# Interface mutations in a minibinder designed against TsaE

The target was bacterial TsaE, a protein involved in making the tRNA modification threonylcarbamoyladenosine. The site comprised an exposed β-strand, the largely hydrophobic surface beside it and the surrounding loops.

Target sequence: MKKQTIITNSAQETIEFAKIFAGDLKPGLVLCLEGQLGSGKTTFVKGLAEGLGLKHPEQVKSPTFVLMHIYKAKTPLYHFDCYRLNSREELENIGFQDFVNDPHAISCVEWAEKAGDLIPEDARCIHFEILDATRRQIAIS

Starting binder, 64 residues: MAEPRNEDGETAEEREAREARQRRLILRFIERAARLARRNGIRVRVTEEVTDDGTTIWEIRLLQ

All structures and outcomes were predicted rather than measured, and real binding may differ. In the starting design, the binder's second strand paired with the target backbone from F65 to K72, while its helix lay against target I70, I94 and F99. Each mutant was made from, and compared with, the best design so far, termed the parent. Mutations always refer to the binder.

## F29G/I60V

Computed binding was essentially unaltered by F29G/I60V. In the helix, F29 had nestled among target L67, M68, F80, I94 and F99, whereas glycine only grazed F99. In the second strand, V60 retained the backbone hydrogen bonds to target L67 and M68. The binder shifted, losing some other helix contacts, but its D8 and E19 formed salt bridges with target K74 and K72, which may have offset the missing ring. The parent was kept.

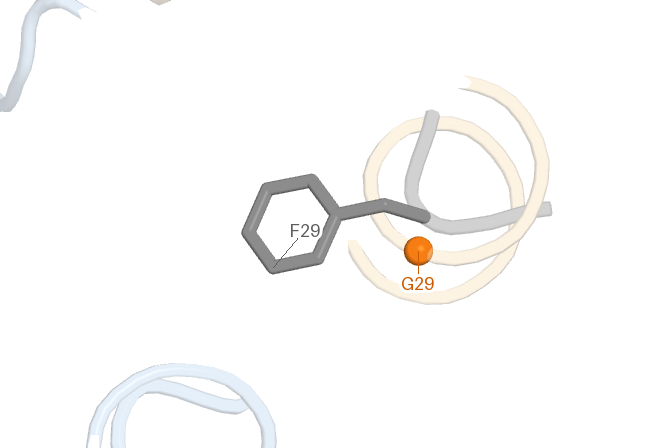
F29G with the parent overlaid on the new pose, showing the old side chain in gray and the new in orange; target residues, blue in other close-ups, are too distant to appear. Only one of the repeated predictions is pictured each time, with dashes for its possible hydrogen bonds; the discussion ignores those that don't recur across predictions.

## R28N

The R28N mutant was expected to bind much as the parent did, and was set aside. The shorter, neutral asparagine gave up a salt bridge from the helix to target D98. With only minor changes elsewhere, that ion pair appeared dispensable.

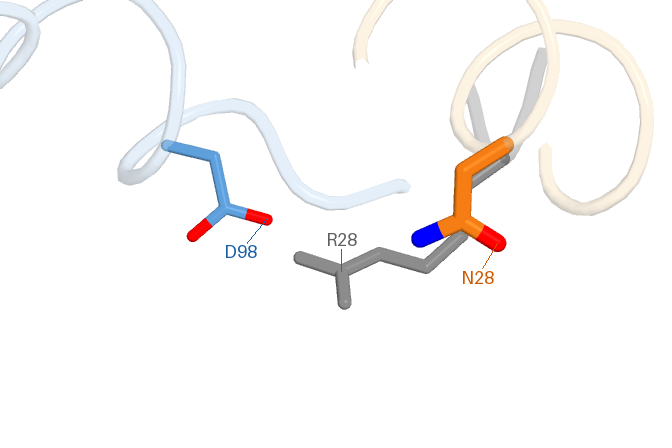
R28N beside target D98.

## I26V/F29Y

Put simply, I26V/F29Y was predicted to make the binder stick less tightly, and it was rejected. In the parent helix, I26 had touched target I70 and F99, next to the cluster around binder F29. The mutant could not be placed reliably, so its contacts offered no explanation. Burying a tyrosine hydroxyl or shortening the isoleucine might have been costly.

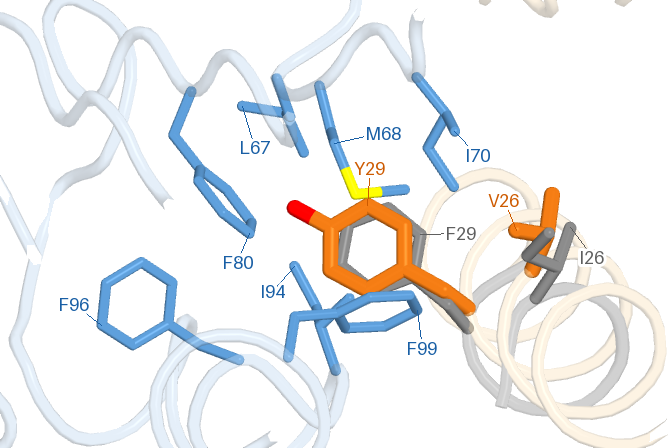
I26V/F29Y with target L67, M68, I70, F80, I94 and F99.

## L25M/T51Y

Far tighter binding was computed for L25M/T51Y, which became the parent. In the helix, M25 kept leucine's contacts with target D98 and F99 and also reached Y78. In the first strand, Y51 lay against target Q59, as threonine had. Methionine's flexible reach and tyrosine's broad ring may both have improved packing, but neither was tested alone.

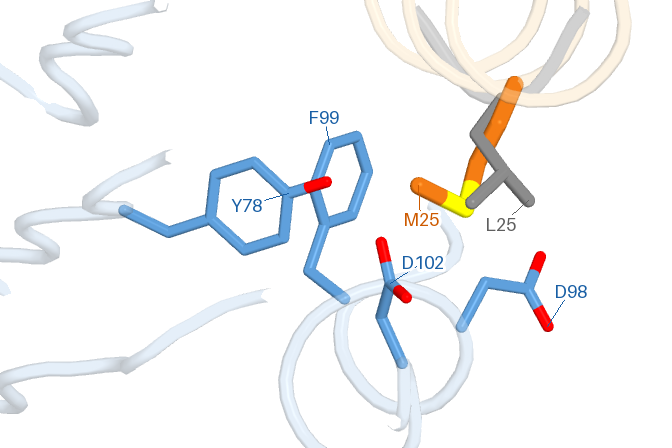
L25M among target Y78, D98, F99 and D102.

## Q22E/E59L/L62W

The Q22E/E59L/L62W mutant was expected to bind less avidly than the parent and was discarded. In the helix, E22 added a salt bridge to target K72, and in the second strand, W62 spread onto target R84 and L85. However, W62 lacked leucine's backbone hydrogen bond to R84, and nonpolar L59 touched target H69 without glutamate's hydrogen bond. These losses, or the bulk of tryptophan, may have outweighed the gains.

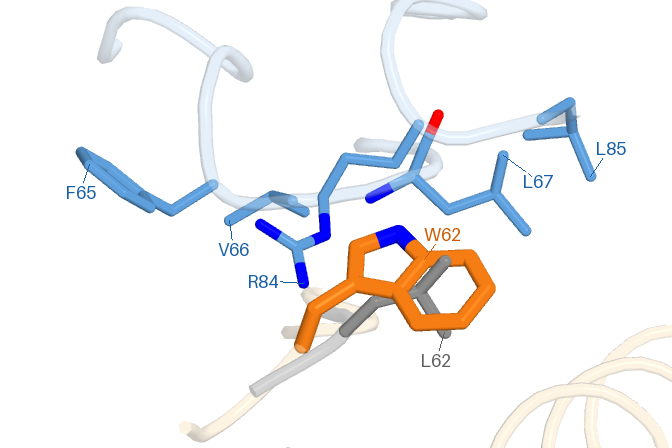
L62W with target F65, V66, L67, R84 and L85.

## L62M/L63F

In short, L62M/L63F left modelled binding much as before, so the parent stood. At the end of the second strand, M62 still contacted target L67 and R84 but lost the backbone pairing with F65. F63, like leucine, only brushed target R84, suggesting that its ring found little to cover.

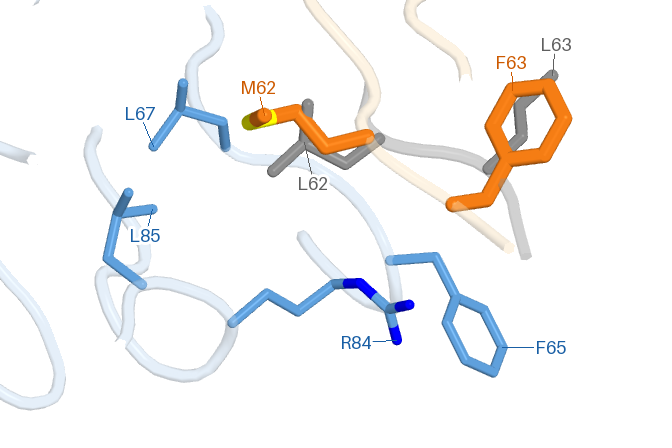
L62M/L63F near target F65, L67, R84 and L85.

## R61L

No appreciable change in binding was computed for R61L, and it was not adopted. Leucine preserved this strand position's packing against target F65 and V66 but lost arginine's hydrogen bond to the T64 backbone. Binder L63 also gained contact with target F65. Nonpolar packing thus seemed sufficient here.

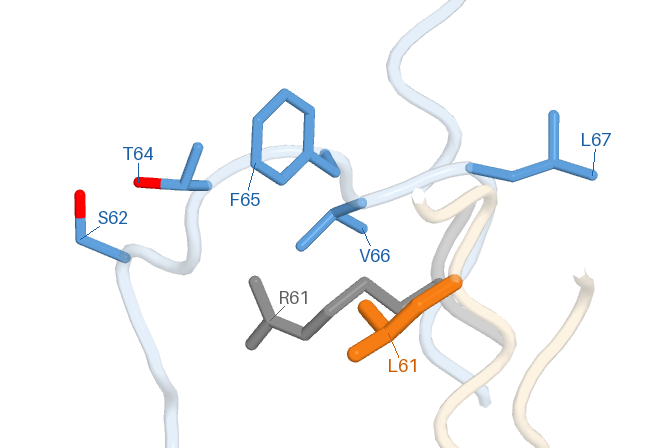
R61L with target T64, F65, V66 and L67.

## L36E/L63Q

The L36E/L63Q mutant was predicted to bind less avidly than the parent and was dropped. In the helix, L36 had rested on target E90 and I94. Glutamate kept the I94 contact and hydrogen-bonded to target N93 but left E90, plausibly through charge repulsion. Q63 made no lasting contact, and binder Q22 and M25 both disengaged from target Y78.

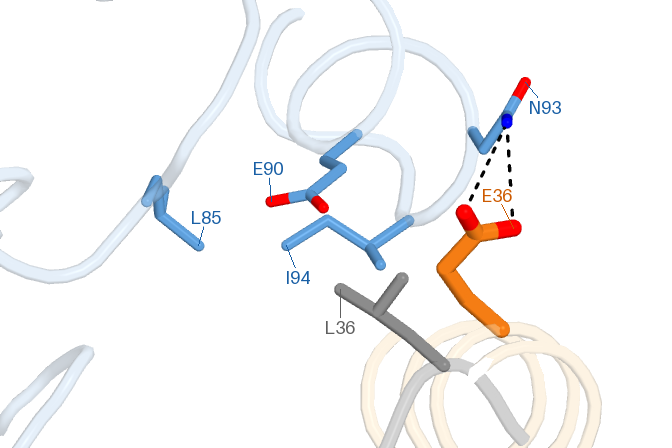
L36E beside target L85, E90, N93 and I94.

## E7A/I57V

In the prediction, E7A/I57V left the binder sticking about as before, and neither mutation was retained. Alanine removed a loop salt bridge to target K74, while V57 in the second strand maintained isoleucine's packing against target Q59 and Y71. Exposed ion pairs compete with water, which could explain why this one was expendable.

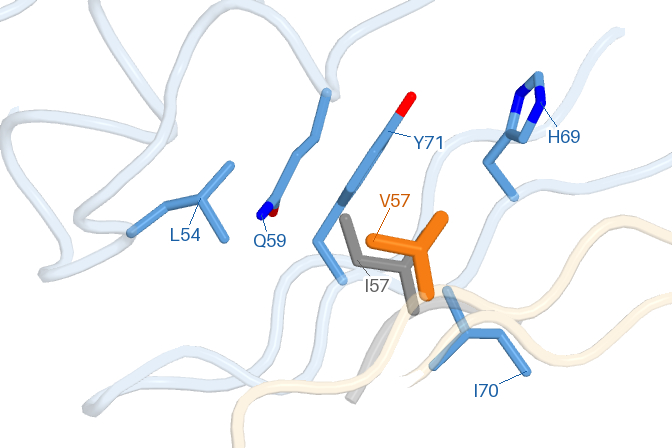
I57V with target L54, Q59, H69, I70 and Y71.

## L63Q

Computed binding was about the same with L63Q alone, and the parent was unchanged. Glutamine lost leucine's marginal contact with target R84, and binder L62 lost its backbone hydrogen bond to that residue. This tolerance pointed to L36E as the likely liability in L36E/L63Q.

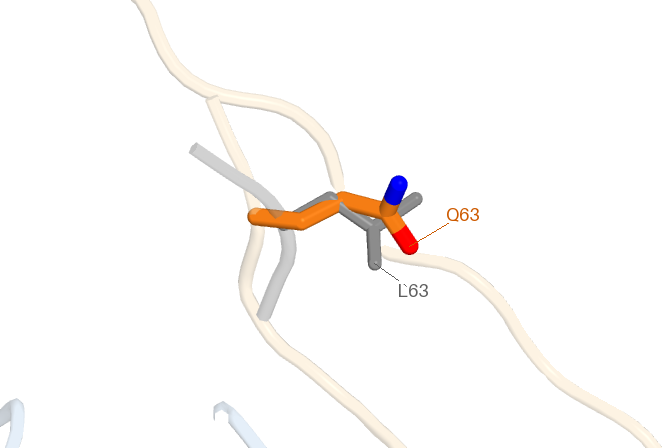
L63Q, with no target residue near enough to be drawn.

## N40R

The N40R mutant was expected to bind more avidly than the parent and replaced it. From the end of the helix, asparagine had scarcely reached target E90. Arginine formed a salt bridge with E90 and a hydrogen bond to the target R84 backbone. Its length and positive charge apparently suited this acidic edge of the site.

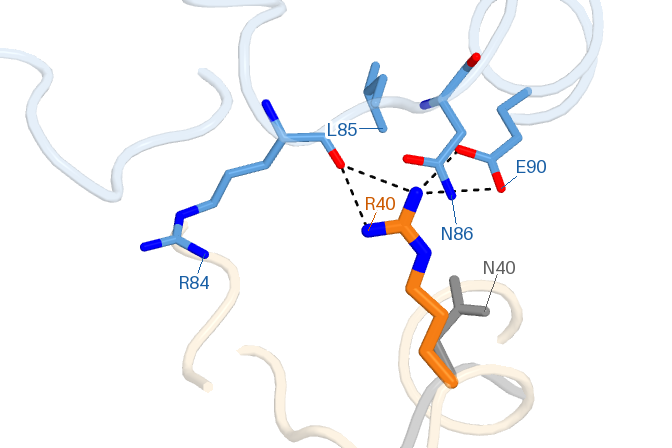
N40R with target R84, L85, N86 and E90.

## I42L/T56V

Put simply, I42L/T56V made little difference to predicted binding and was not carried forward. Neither residue at loop position 42 engaged the target. In the second strand, V56 reproduced threonine's packing and backbone hydrogen bond with target K72, implying that the hydroxyl was unnecessary.

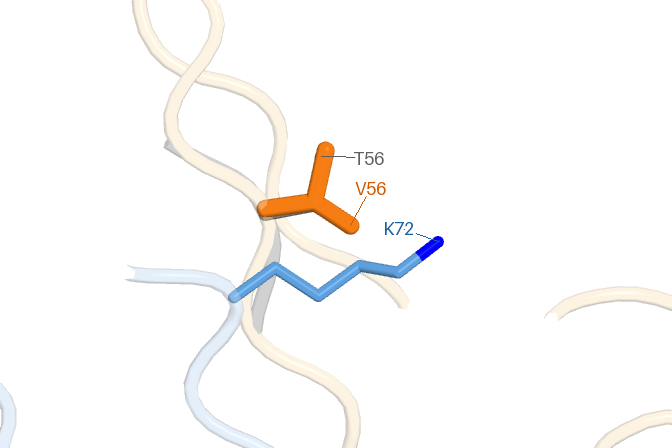
T56V beside target K72.

## R40Y/T56I

Weaker binding was computed for R40Y/T56I, so the parent was kept. Y40 hydrogen-bonded to target N86 and E90 but lacked arginine's salt bridge and its bond to the R84 backbone. I56 preserved the contacts with target K72. Losing arginine was therefore the likelier cause, although the mutations were not separated.

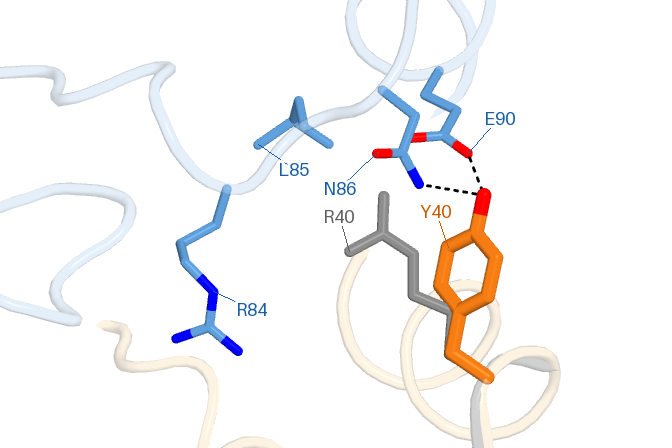
R40Y with target R84, L85, N86 and E90.

## Q22L

The Q22L mutant was expected to bind about as well as the parent and was not taken further. In the helix, glutamine had touched target K72 and hydrogen-bonded to Y78, whereas leucine lay against target P76 and Y78. This nonpolar packing may have balanced the lost hydrogen bond and several contacts lost elsewhere.

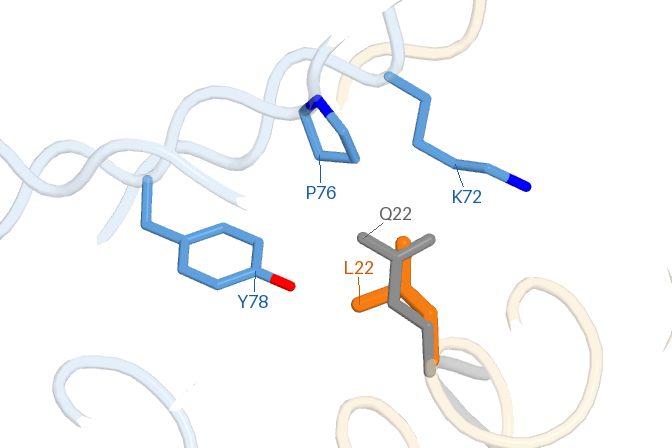
Q22L near target K72, P76 and Y78.

## R21A/R23F/Q64P

As modelled, R21A/R23F/Q64P made the binder stick more tightly, and it became the parent. In the helix, R21 had already lost its initial salt bridge to target D102, and alanine likewise made no stable contact. R23 had sat near target K72, so phenylalanine probably relieved repulsion despite not engaging the target itself. At the C-terminus, P64 settled against target F65, whereas glutamine had only skimmed R84. The gain could not be assigned to any single mutation.

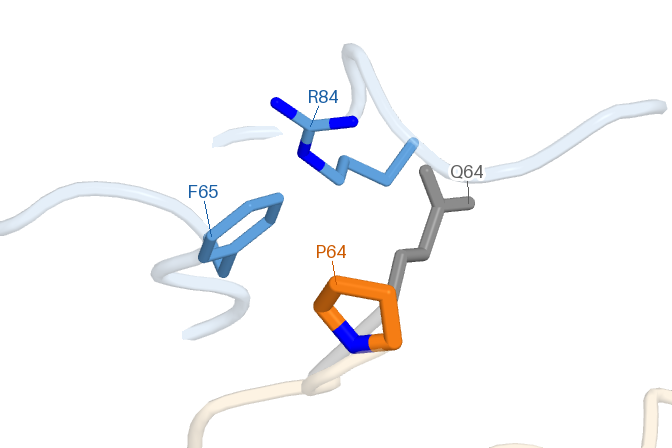
Q64P with target F65 and R84.

## R32K/E59D

Computed binding weakened with R32K/E59D, which was rejected. Both mutations conserved charge: K32 in the helix still touched target I94, and D59 in the second strand still hydrogen-bonded to target H69. These contacts did not explain the decline. The shorter side chains may have acted indirectly, since binder L36 lost contact with target I94 and binder R61 lost its bond to target T64.

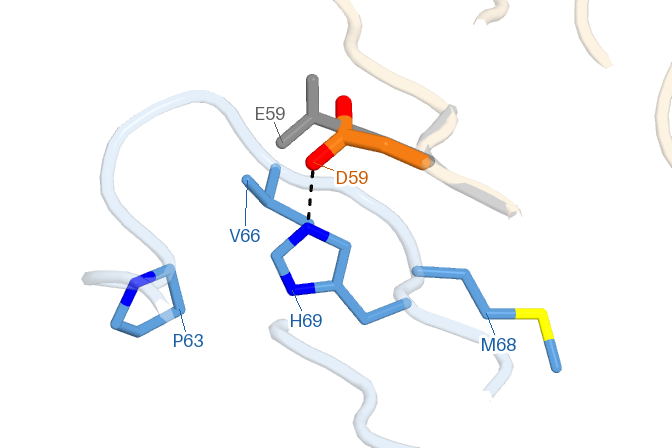
E59D with target P63, V66, M68 and H69.

## What the predictions favored

The best design was L25M/T51Y/N40R/R21A/R23F/Q64P. Its interface was modelled with confidence, and it was predicted to bind far more tightly than the starting design.

Final sequence: MAEPRNEDGETAEEREAREAAQFRMILRFIERAARLARRRGIRVRVTEEVYDDGTTIWEIRLLP

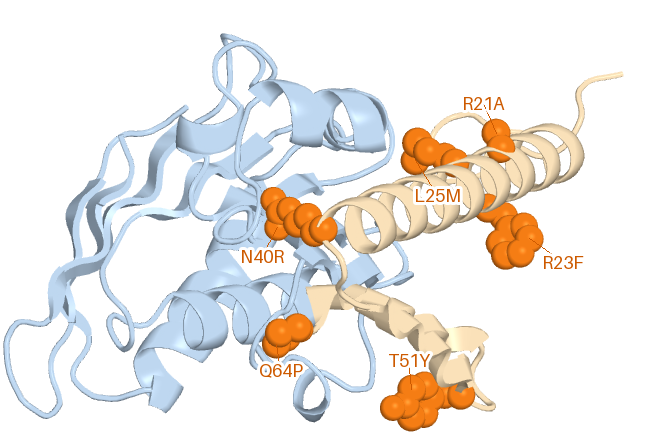
The final complex, with the target pale blue, the binder pale orange and side chains that differ from the start as orange spheres.

The predictions favored a binder strand, residues 56 to 62, paired with the target backbone from F65 to K72. Several of its side chains could vary, but both mutants replacing E59, opposite target H69, fared worse, albeit alongside other mutations. Binder M25, I26, F29 and L36 supplied a nonpolar helix face against target Y78, I70, F99 and I94, although F29G/I60V was tolerated in a shifted pose.

At the margins, the clearest preference was for a long, positive side chain at binder position 40, facing target E90. Binder M25 near target Y78, Y51 against target Q59, an uncharged residue 23 near target K72 and P64 against target F65 were supported only in combinations. The predictions argued against an acidic residue at binder position 36, the pairing of V26 with Y29, and shortening R32 and E59 together.